# Fitting a helical minibinder to N-acetylmuramic acid 6-phosphate etherase

This site on N-acetylmuramic acid 6-phosphate etherase, from the Terrabacteria group, posed a problem of mixed chemistry. Its helices, strands and loops presented aliphatic side chains and prolines alongside glutamates and arginines, so a binder had to cover greasy surface without stranding charged groups away from water.

Target sequence: MDEQDELRQATTESVNPRTRQIDQLSSQAIVELILQEEARVIPAVQAERTAIAALADVVVERMRRGGRLVYVGAGTSGRLGMLDAIECIPTYGLEPGRIVALVAGGPAALTGPVEAAEDDEEAGARELTALGIGPDDVVLGISASGRTPYVRGALREARQRGAYVAVLVCNRPAPLADLADLVIAPVVGPEVIAGSTRMKAGTAQKLVLTALSTTVMVRLGKTFGNLMVDVRPTNRKLWQRGVRIVMEATGLSEQDAQRVLQEAGGEPKTAIVMAIAGVDAAEARSRLGRAGGLVRAALEESDGG

Starting minibinder, 66 residues: SDERRAFLQAALAYFQVMLPVYQRAMRDELADPRAEDSPAEIRKFFGERIDILLQIQANLRAELAR

Backbone model:
Amino acid sequence: MDEQDELRQATTESVNPRTRQIDQLSSQAIVELILQEEARVIPAVQAERTAIAALADVVVERMRRGGRLVYVGAGTSGRLGMLDAIECIPTYGLEPGRIVALVAGGPAALTGPVEAAEDDEEAGARELTALGIGPDDVVLGISASGRTPYVRGALREARQRGAYVAVLVCNRPAPLADLADLVIAPVVGPEVIAGSTRMKAGTAQKLVLTALSTTVMVRLGKTFGNLMVDVRPTNRKLWQRGVRIVMEATGLSEQDAQRVLQEAGGEPKTAIVMAIAGVDAAEARSRLGRAGGLVRAALEESDGG
Amino acid sequence: SDERRAFLQAALAYFQVMLPVYQRAMRDELADPRAEDSPAEIRKFFGERIDILLQIQANLRAELAR
Repeated sequence: MDEQDELRQATTESVNPRTRQIDQLSSQAIVELILQEEARVIPAVQAERTAIAALADVVVERMRRGGRLVYVGAGTSGRLGMLDAIECIPTYGLEPGRIVALVAGGPAALTGPVEAAEDDEEAGARELTALGIGPDDVVLGISASGRTPYVRGALREARQRGAYVAVLVCNRPAPLADLADLVIAPVVGPEVIAGSTRMKAGTAQKLVLTALSTTVMVRLGKTFGNLMVDVRPTNRKLWQRGVRIVMEATGLSEQDAQRVLQEAGGEPKTAIVMAIAGVDAAEARSRLGRAGGLVRAALEESDGG
Repeated sequence: SDERRAFLQAALAYFQVMLPVYQRAMRDELADPRAEDSPAEIRKFFGERIDILLQIQANLRAELAR
């Protein structure tokens, strides 16, 4: 069976029998049909939870050694990777460049489609080489079909350079999986509009990417409980948000939380350790340094007495 | 809004990381006598990427100045 025959049989290219007559429906019925189909996404992604967690563990280990997480994709897949990479910076205070996305067609793909970009296997390898990928990096190929040539070129180059290679695909079988150390494959079935993988497959990709990156951020200590603690206030509104974070984490009054946050130089992590452990800012920072930035680990230290 | 400004600053910083990646890659390929592409093809591939990144950064800087 050649590649074209396999693509015709792929779930992402199949005609959905449940939606054949969608063009004969009212707007409300069309919306309901689309939402009913989207209900298939959650179970498909939940089935992949162990693989998602395993990839997160690899990313945490590599990032602690200075490595990067690199998303590679075309179209919606690439754009979702880019969105995730940028959003982690203001959300978690992540240093720019620690998560990076390569999109088929380059930056031009952000402002519109780039013809035939997903078919350019050489460009995938070339852009991966340009990043200087090495053994401490993790490369995640994102391809609903599981056979995007741009992604294939990048993953082959990543393997050759010794990086950890994972794939996020929405088909089984998926030829890209043969290149991967780890496979995440939420199979969501045929789309509402045949071949429109920006729909259910795109929803699955978004959910996997945010679950992955959020897990990594939590494990790197960007949170205390469910509170973002690694972002500094740069204005009055963000200052008040920092005060509320300290209040939620410590139980302090607003007045006391403001005072502790000010003594902490505007650093919520430092303020939380100061308040809970009963130490000054210098000792709180020292504990955080020894704890790798993890607030809970900094709080578990004895105070020496 | 303050959240809008924080996002724009993050986006600018992100694209500032990527620009020198393409600039270095172009210099390296142009200097490599074993490169398969002609100098014109190399400049087209990387130069287009560089030009668009410069446009994105200029637009983000303009938005941050408002």

All structures and outcomes here were computed, and none was measured at the bench. Each mutant was made from the current lead, initially the starting design, and compared with it. Replacements were always in the binder, and target residues are marked as such.

## Aspartate 2 to leucine, phenylalanine 15 to tyrosine

Predicted affinity was compromised by this pair. On the binder's first helix, Leu2 lay against target Asn235 and Lys237 as the aspartate had, but without a charge to complement the lysine. Tyr15 kept target Ile86 and Leu110 and lost Met82, perhaps because a hydroxyl suited that nonpolar patch poorly.

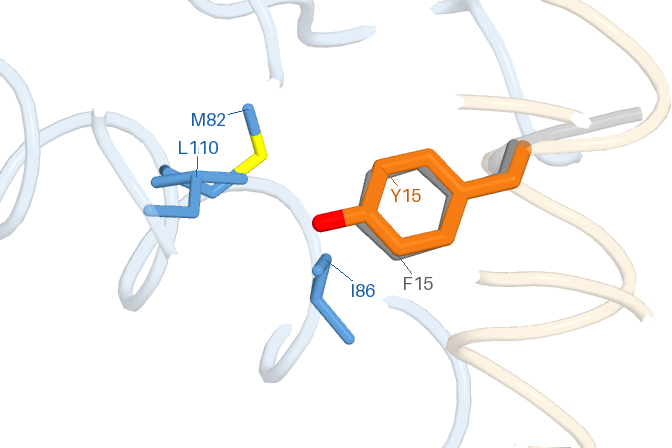
Phenylalanine 15 to tyrosine, with the old side chain gray, the new one orange, and target Met82, Ile86 and Leu110 blue. Throughout, dashed lines are the polar contacts of just the one model drawn; the description keeps to bonds found in a majority of the models.

## Alanine 10 to glutamate, valine 21 to methionine

This mutant was predicted to bind far more weakly than the current lead. Ala10 had rested on target Ile89 and Pro90, and Val21 on target Ala130 and Leu131. The mutant could not be placed reliably, so the cause remained uncertain, although forcing a carboxylate into a methyl group's hydrophobic niche seemed costly.

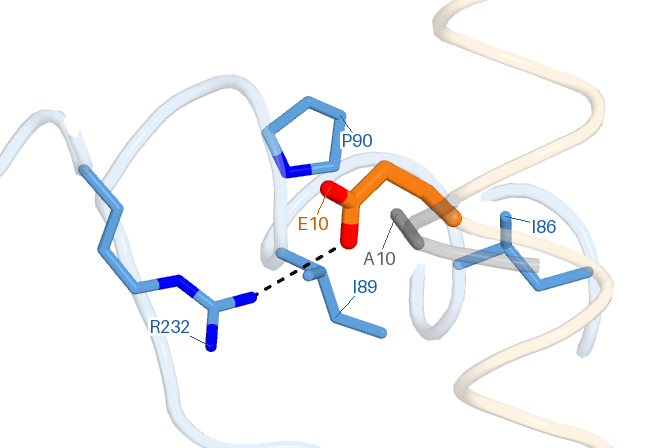
Alanine 10 to glutamate, with target Ile86, Ile89, Pro90 and Arg232.

## Aspartate 2 to glutamate, arginine 49 to glutamate

These replacements were a large loss for predicted binding. Asp2 had touched target Asn235 and Lys237, while Arg49, on the second helix, had lain against target Pro107 and formed a salt bridge with target Glu127. No trustworthy arrangement emerged for the mutant, but reversing the charge at 49 plausibly turned attraction into repulsion.

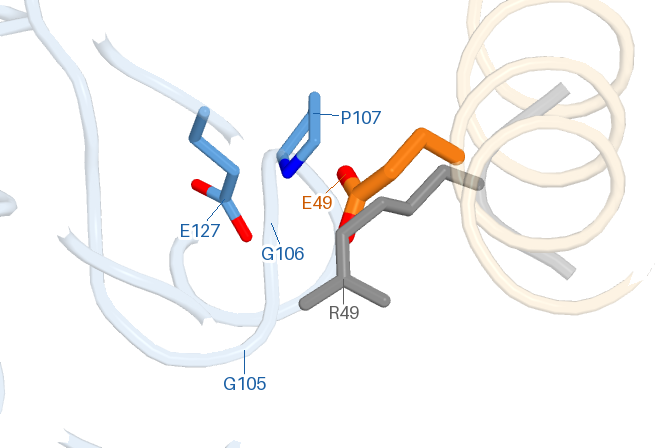
Arginine 49 to glutamate, with target Gly105, Gly106, Pro107 and Glu127.

## Tyrosine 14 to leucine, valine 17 to threonine, glutamate 29 to tyrosine, isoleucine 56 to valine

In the prediction this set was likely a wash, and it was not kept. Tyr14 had covered target Met82, Ala85, Ile86 and Val100 and hydrogen-bonded to the target's Ala101 backbone; leucine reached only Ala85. Thr17 retained target Pro96 but lost Gly97, Tyr29 traded a salt bridge with target Arg126 for contact with Thr129, and position 56 lost its marginal contacts. New packing by binder Phe7 and Phe46 may have compensated.

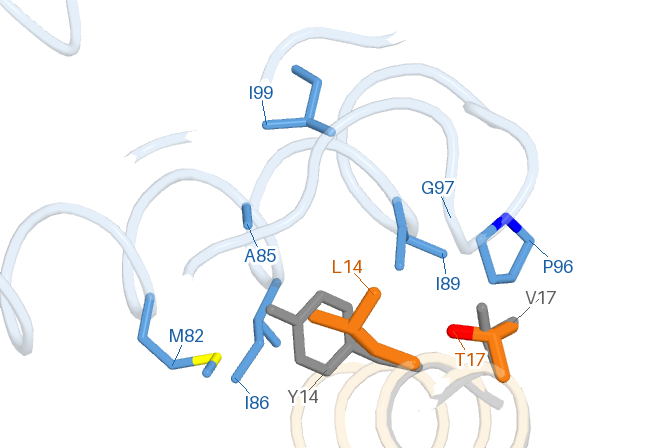
Tyrosine 14 to leucine and valine 17 to threonine, with target residues including Met82, Ala85, Ile86, Pro96 and Gly97.

## Aspartate 2 to glutamate, tyrosine 22 to histidine

The expected effect of this pair was weaker binding. Tyr22 had packed against target Glu127 and hydrogen-bonded to it, whereas the shorter histidine found no stable partner. Glu2 kept target Lys237 but lost Asn235, and the salt bridge from binder Glu3 to target Arg241 disappeared, so either replacement could have contributed.

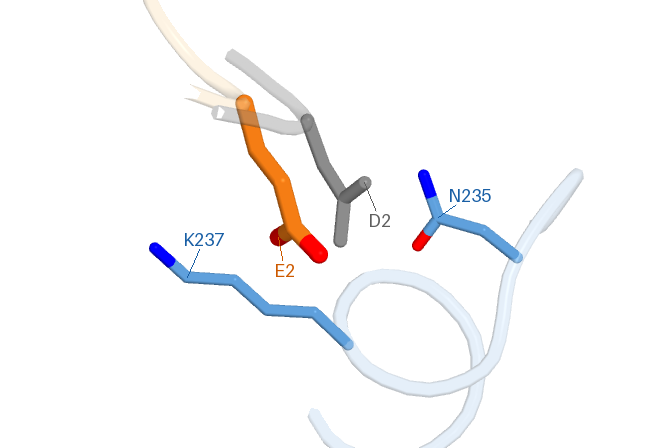
Aspartate 2 to glutamate, with target Asn235 and Lys237.

## Alanine 10 to valine, leucine 53 to alanine

Computed affinity was severely compromised. Val10 met target Ile86 instead of Ile89 and Pro90, and Ala53 only grazed target Pro107, where leucine had packed. Binder Ala13 and Phe15 also lost contacts, suggesting that the branched valine had displaced the first helix.

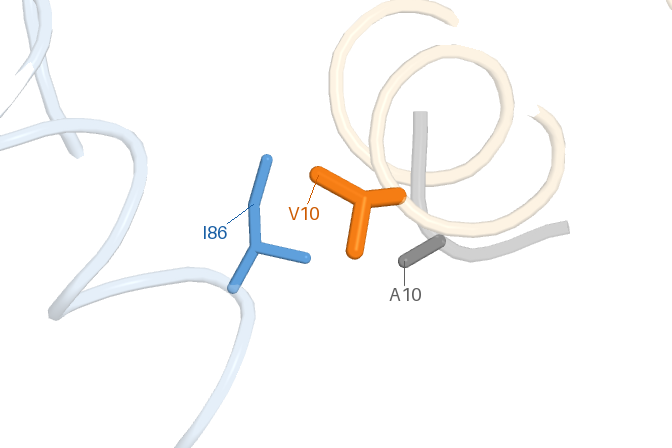
Alanine 10 to valine beside target Ile86, with the old binder superimposed on the new pose.

## Phenylalanine 7 to methionine, tyrosine 22 to glycine

As modelled, this mutant bound much more weakly than the current lead. Position 7 shifted from target Ile86 to Glu87 and Pro90, while Gly22 gave up the tyrosine's hold on target Glu127. Glycine may also have loosened the helix, along which binder Phe15 and Val17 both lost contacts.

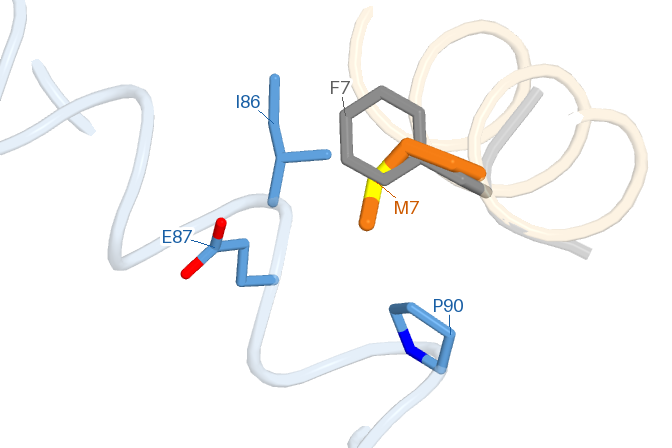
Phenylalanine 7 to methionine, with target Ile86, Glu87 and Pro90.

## Aspartate 37 to phenylalanine, isoleucine 52 to alanine

This pair was a gain for predicted binding and became the current lead. In the binder's loop, Asp37 had formed a salt bridge with target Arg126 but sat close to the like charge of target Glu122. Phenylalanine packed against both, probably relieving repulsion while covering more surface. Ala52 preserved the isoleucine's contacts with target Pro107 and Ala108, and its smaller size may have let binder Ile56 settle onto that proline.

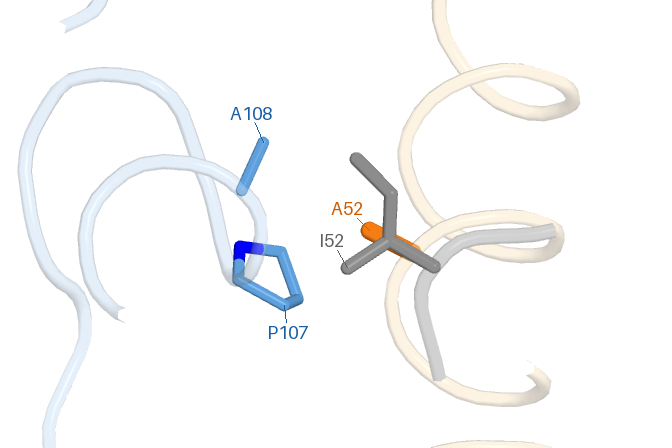
Isoleucine 52 to alanine, with target Pro107 and Ala108.

## Glutamate 36 to lysine, phenylalanine 46 to tryptophan

The prediction made these replacements a likely improvement, and both were carried forward. Glu36 had lacked a steady partner, but lysine formed a salt bridge with target Glu122. Phe46 had only skimmed target Arg126 and Ala130, whereas the broader indole lay against both and against Glu127. Together these gains apparently outweighed the loss of binder Tyr22's hydrogen bond, and its ring now met target Pro107.

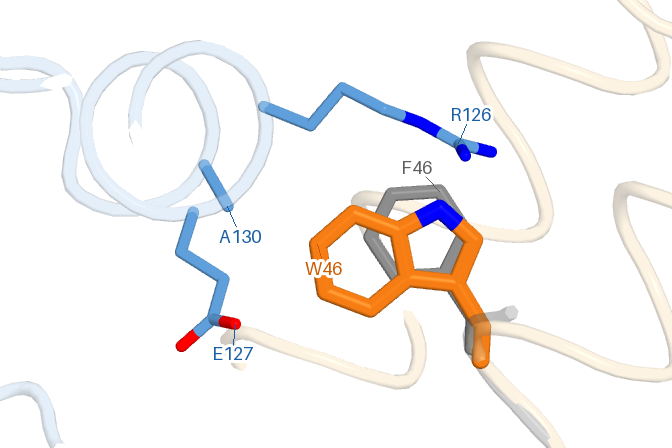
Phenylalanine 46 to tryptophan, with target Arg126, Glu127 and Ala130.

## Glutamate 29 to tyrosine, lysine 36 to tyrosine

The likely effect, as computed, was weaker binding. Tyr29 still leaned on target Arg126 and Tyr36 brushed target Glu122, but the salt bridges to those residues were gone. Neutral rings seemed poor substitutes for the two complementary charges, even though binder Tyr22 recovered its hydrogen bond.

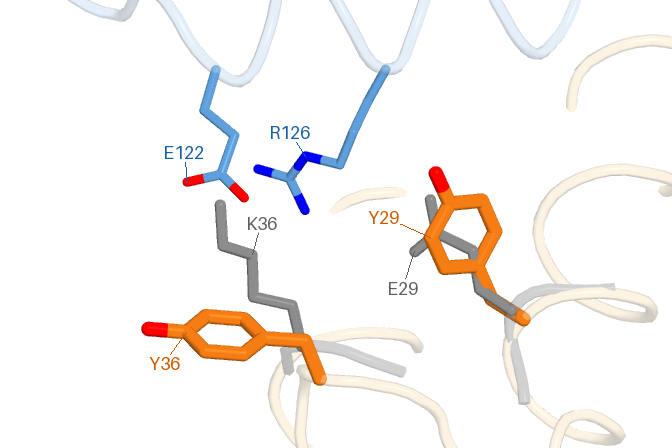
Glutamate 29 to tyrosine and lysine 36 to tyrosine, with target Glu122 and Arg126.

## Methionine 18 to tryptophan, alanine 25 to glycine, lysine 36 to arginine, leucine 53 to aspartate

Predicted affinity improved, and all four replacements entered the current lead. Trp18 kept the methionine's contacts with target Val100 and Leu131 and extended along the target strand to Leu102. Arg36 maintained the bridge to target Glu122, while Gly25 and Asp53 retained only glancing contact with target Ala130 and Pro107, respectively. Binder Arg24 gained a hydrogen bond to the target's Ala130 backbone, possibly because the adjacent glycine allowed a closer approach.

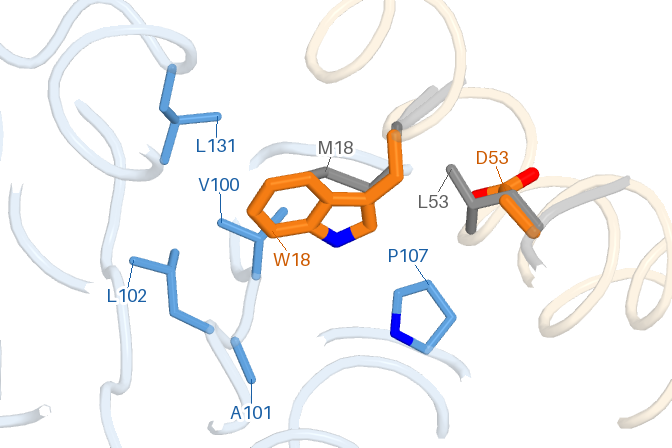
Methionine 18 to tryptophan and leucine 53 to aspartate, with target Val100, Ala101, Leu102, Pro107 and Leu131.

## Tryptophan 18 to phenylalanine, arginine 24 to methionine, phenylalanine 37 to glutamate, arginine 49 to methionine

This mutant was expected to bind more weakly than the current lead. Phe18 fell short of target Leu131, and Met24 lost the backbone hydrogen bond. Glu37 paired with target Arg126 but again put an acid beside target Glu122. Met49 touched target Pro107 and Glu127 without the arginine's salt bridge. Any of these changes could have mattered.

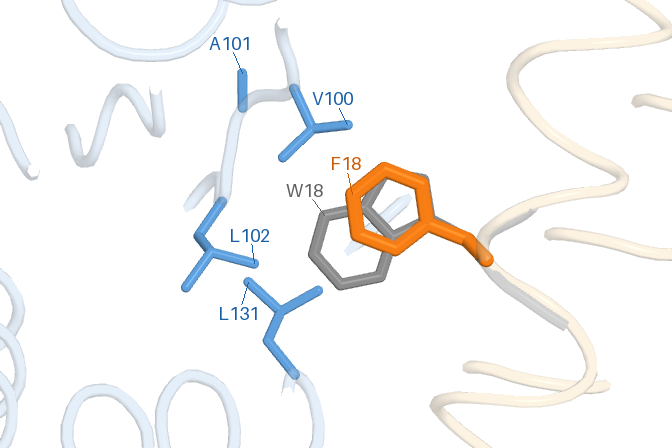
Tryptophan 18 to phenylalanine, with target Val100, Ala101, Leu102 and Leu131.

## Aspartate 2 to glutamate, tyrosine 14 to phenylalanine, phenylalanine 15 to methionine, tryptophan 46 to tyrosine

This set was a loss for modelled binding. Glu2 preserved a hydrogen bond to target Asn235, and Phe14 stayed well packed, although it could no longer hydrogen-bond to target Ala101. Position 15 moved from target Leu110 to Pro107. Tyr46 lost target Glu127 and scarcely reached Arg126 and Ala130, much like the earlier phenylalanine, suggesting that a single ring was too small there.

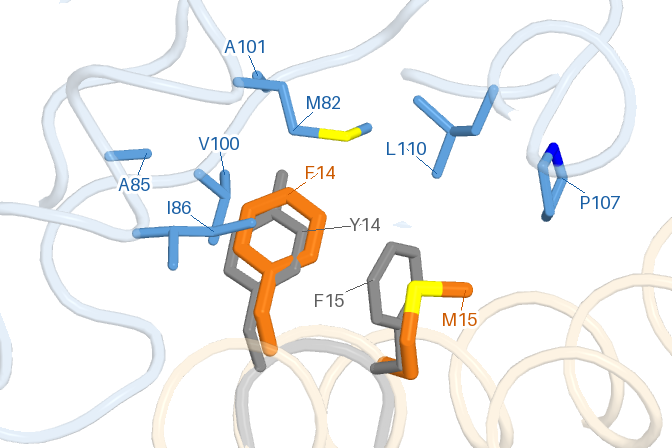
Tyrosine 14 to phenylalanine and phenylalanine 15 to methionine, with target residues including Met82, Ile86, Ala101, Pro107 and Leu110.

## Valine 21 to leucine, tyrosine 22 to histidine, glutamate 29 to glutamine, arginine 49 to threonine

These replacements were likely a major setback, according to the prediction. Gln29 and Thr49 gave up the salt bridges to target Arg126 and Glu127, respectively. Packing also thinned between Leu21 and target Ala130 and Leu131, and between His22 and target Pro107. Losing charge pairing and close fit together probably explained the size of the drop.

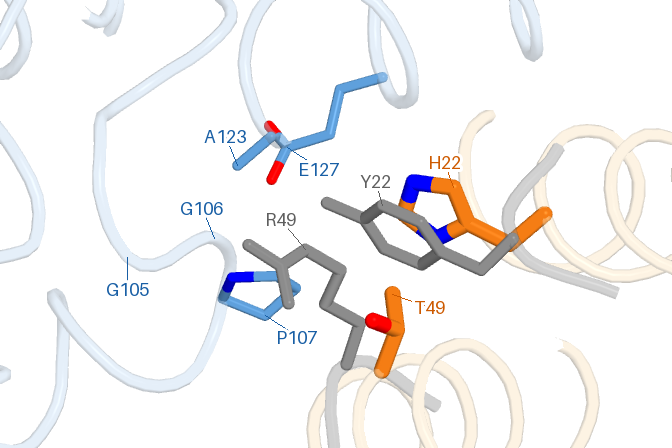
Arginine 49 to threonine and tyrosine 22 to histidine, with target Gly105, Gly106, Pro107, Ala123 and Glu127.

## Alanine 11 to lysine, arginine 49 to tyrosine

The predicted effect was that binding weakened. Lys11 touched target Ile86 as alanine had. Tyr49 kept target Pro107 and spread onto Gly105 and Gly106, but offered target Glu127 a hydrogen bond in place of a salt bridge. The wider contact may not have repaid the lost charge, or lysine may have sat poorly beside a hydrophobic residue.

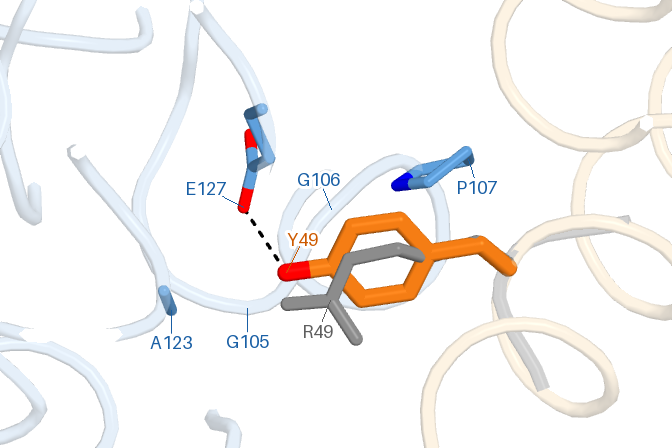
Arginine 49 to tyrosine, with target Gly105, Gly106, Pro107, Ala123 and Glu127.

## Tyrosine 14 to asparagine, tryptophan 18 to methionine, proline 20 to arginine, arginine 36 to lysine

Computed affinity was essentially unaltered, and the current lead stayed. Asn14 retained only target Ile86, and Met18 only target Val100. Lys36 kept the bridge to target Glu122, and position 20 had no lasting target contact before or after. The contacts did not explain this tolerance, although removing a proline from the helix might have offset the lost packing.

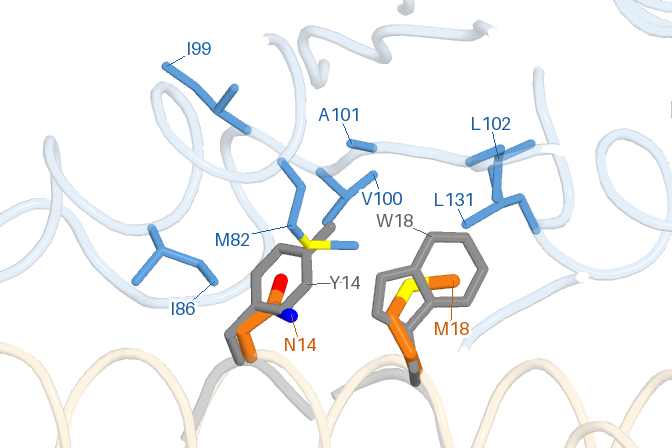
Tyrosine 14 to asparagine and tryptophan 18 to methionine, with target residues including Met82, Ile86, Val100, Leu102 and Leu131.

## The best design and what the target favored

The best design combined tryptophan 18, glycine 25, arginine 36 and aspartate 53 with the earlier phenylalanine 37, tryptophan 46 and alanine 52. It was predicted to bind far better than the start, with a confidently modelled interface.

Final sequence: SDERRAFLQAALAYFQVWLPVYQRGMRDELADPRARFSPAEIRKFWGERIDADLQIQANLRAELAR

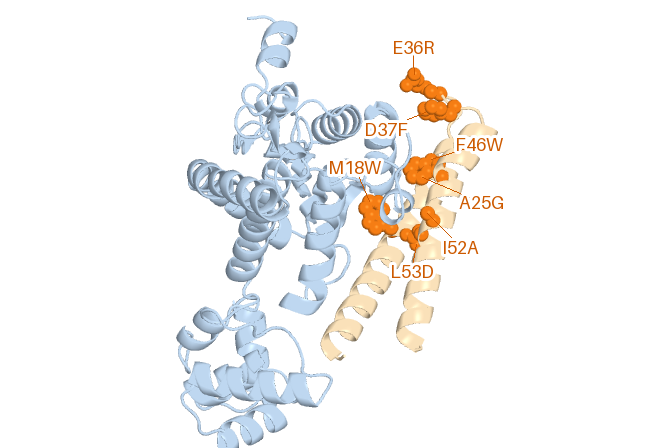
The whole final complex, with the target pale blue, the binder pale orange, and side chains that differ from the start as orange spheres.

Because replacements always came in groups, preferences at single positions remained inferences. Along the binder's first helix, the predictions favored a largely nonpolar face: a small Ala10 against target Ile89 and Pro90, aromatic rings at 7, 15 and 22, and Val21 against target Ala130 and Leu131. Binder Tyr14 and Trp18 made broad contacts, but could be exchanged without predicted cost in some combinations.

Around the target's charged helix, the predictions favored complementary charges: binder Arg49 for target Glu127, lysine or arginine at 36 for target Glu122 and, less strictly, Glu29 for target Arg126. Binder Phe37 and Trp46 added flat aromatic surfaces over those long side chains, while alanine sufficed at 52.

The predictions argued against bulk or charge at binder position 10, an acid at 37, and shrinking Tyr22 or Trp46. They also favored keeping arginine at 49, since every mutant that gave up its positive charge fared worse, even when the new side chain touched more of the target.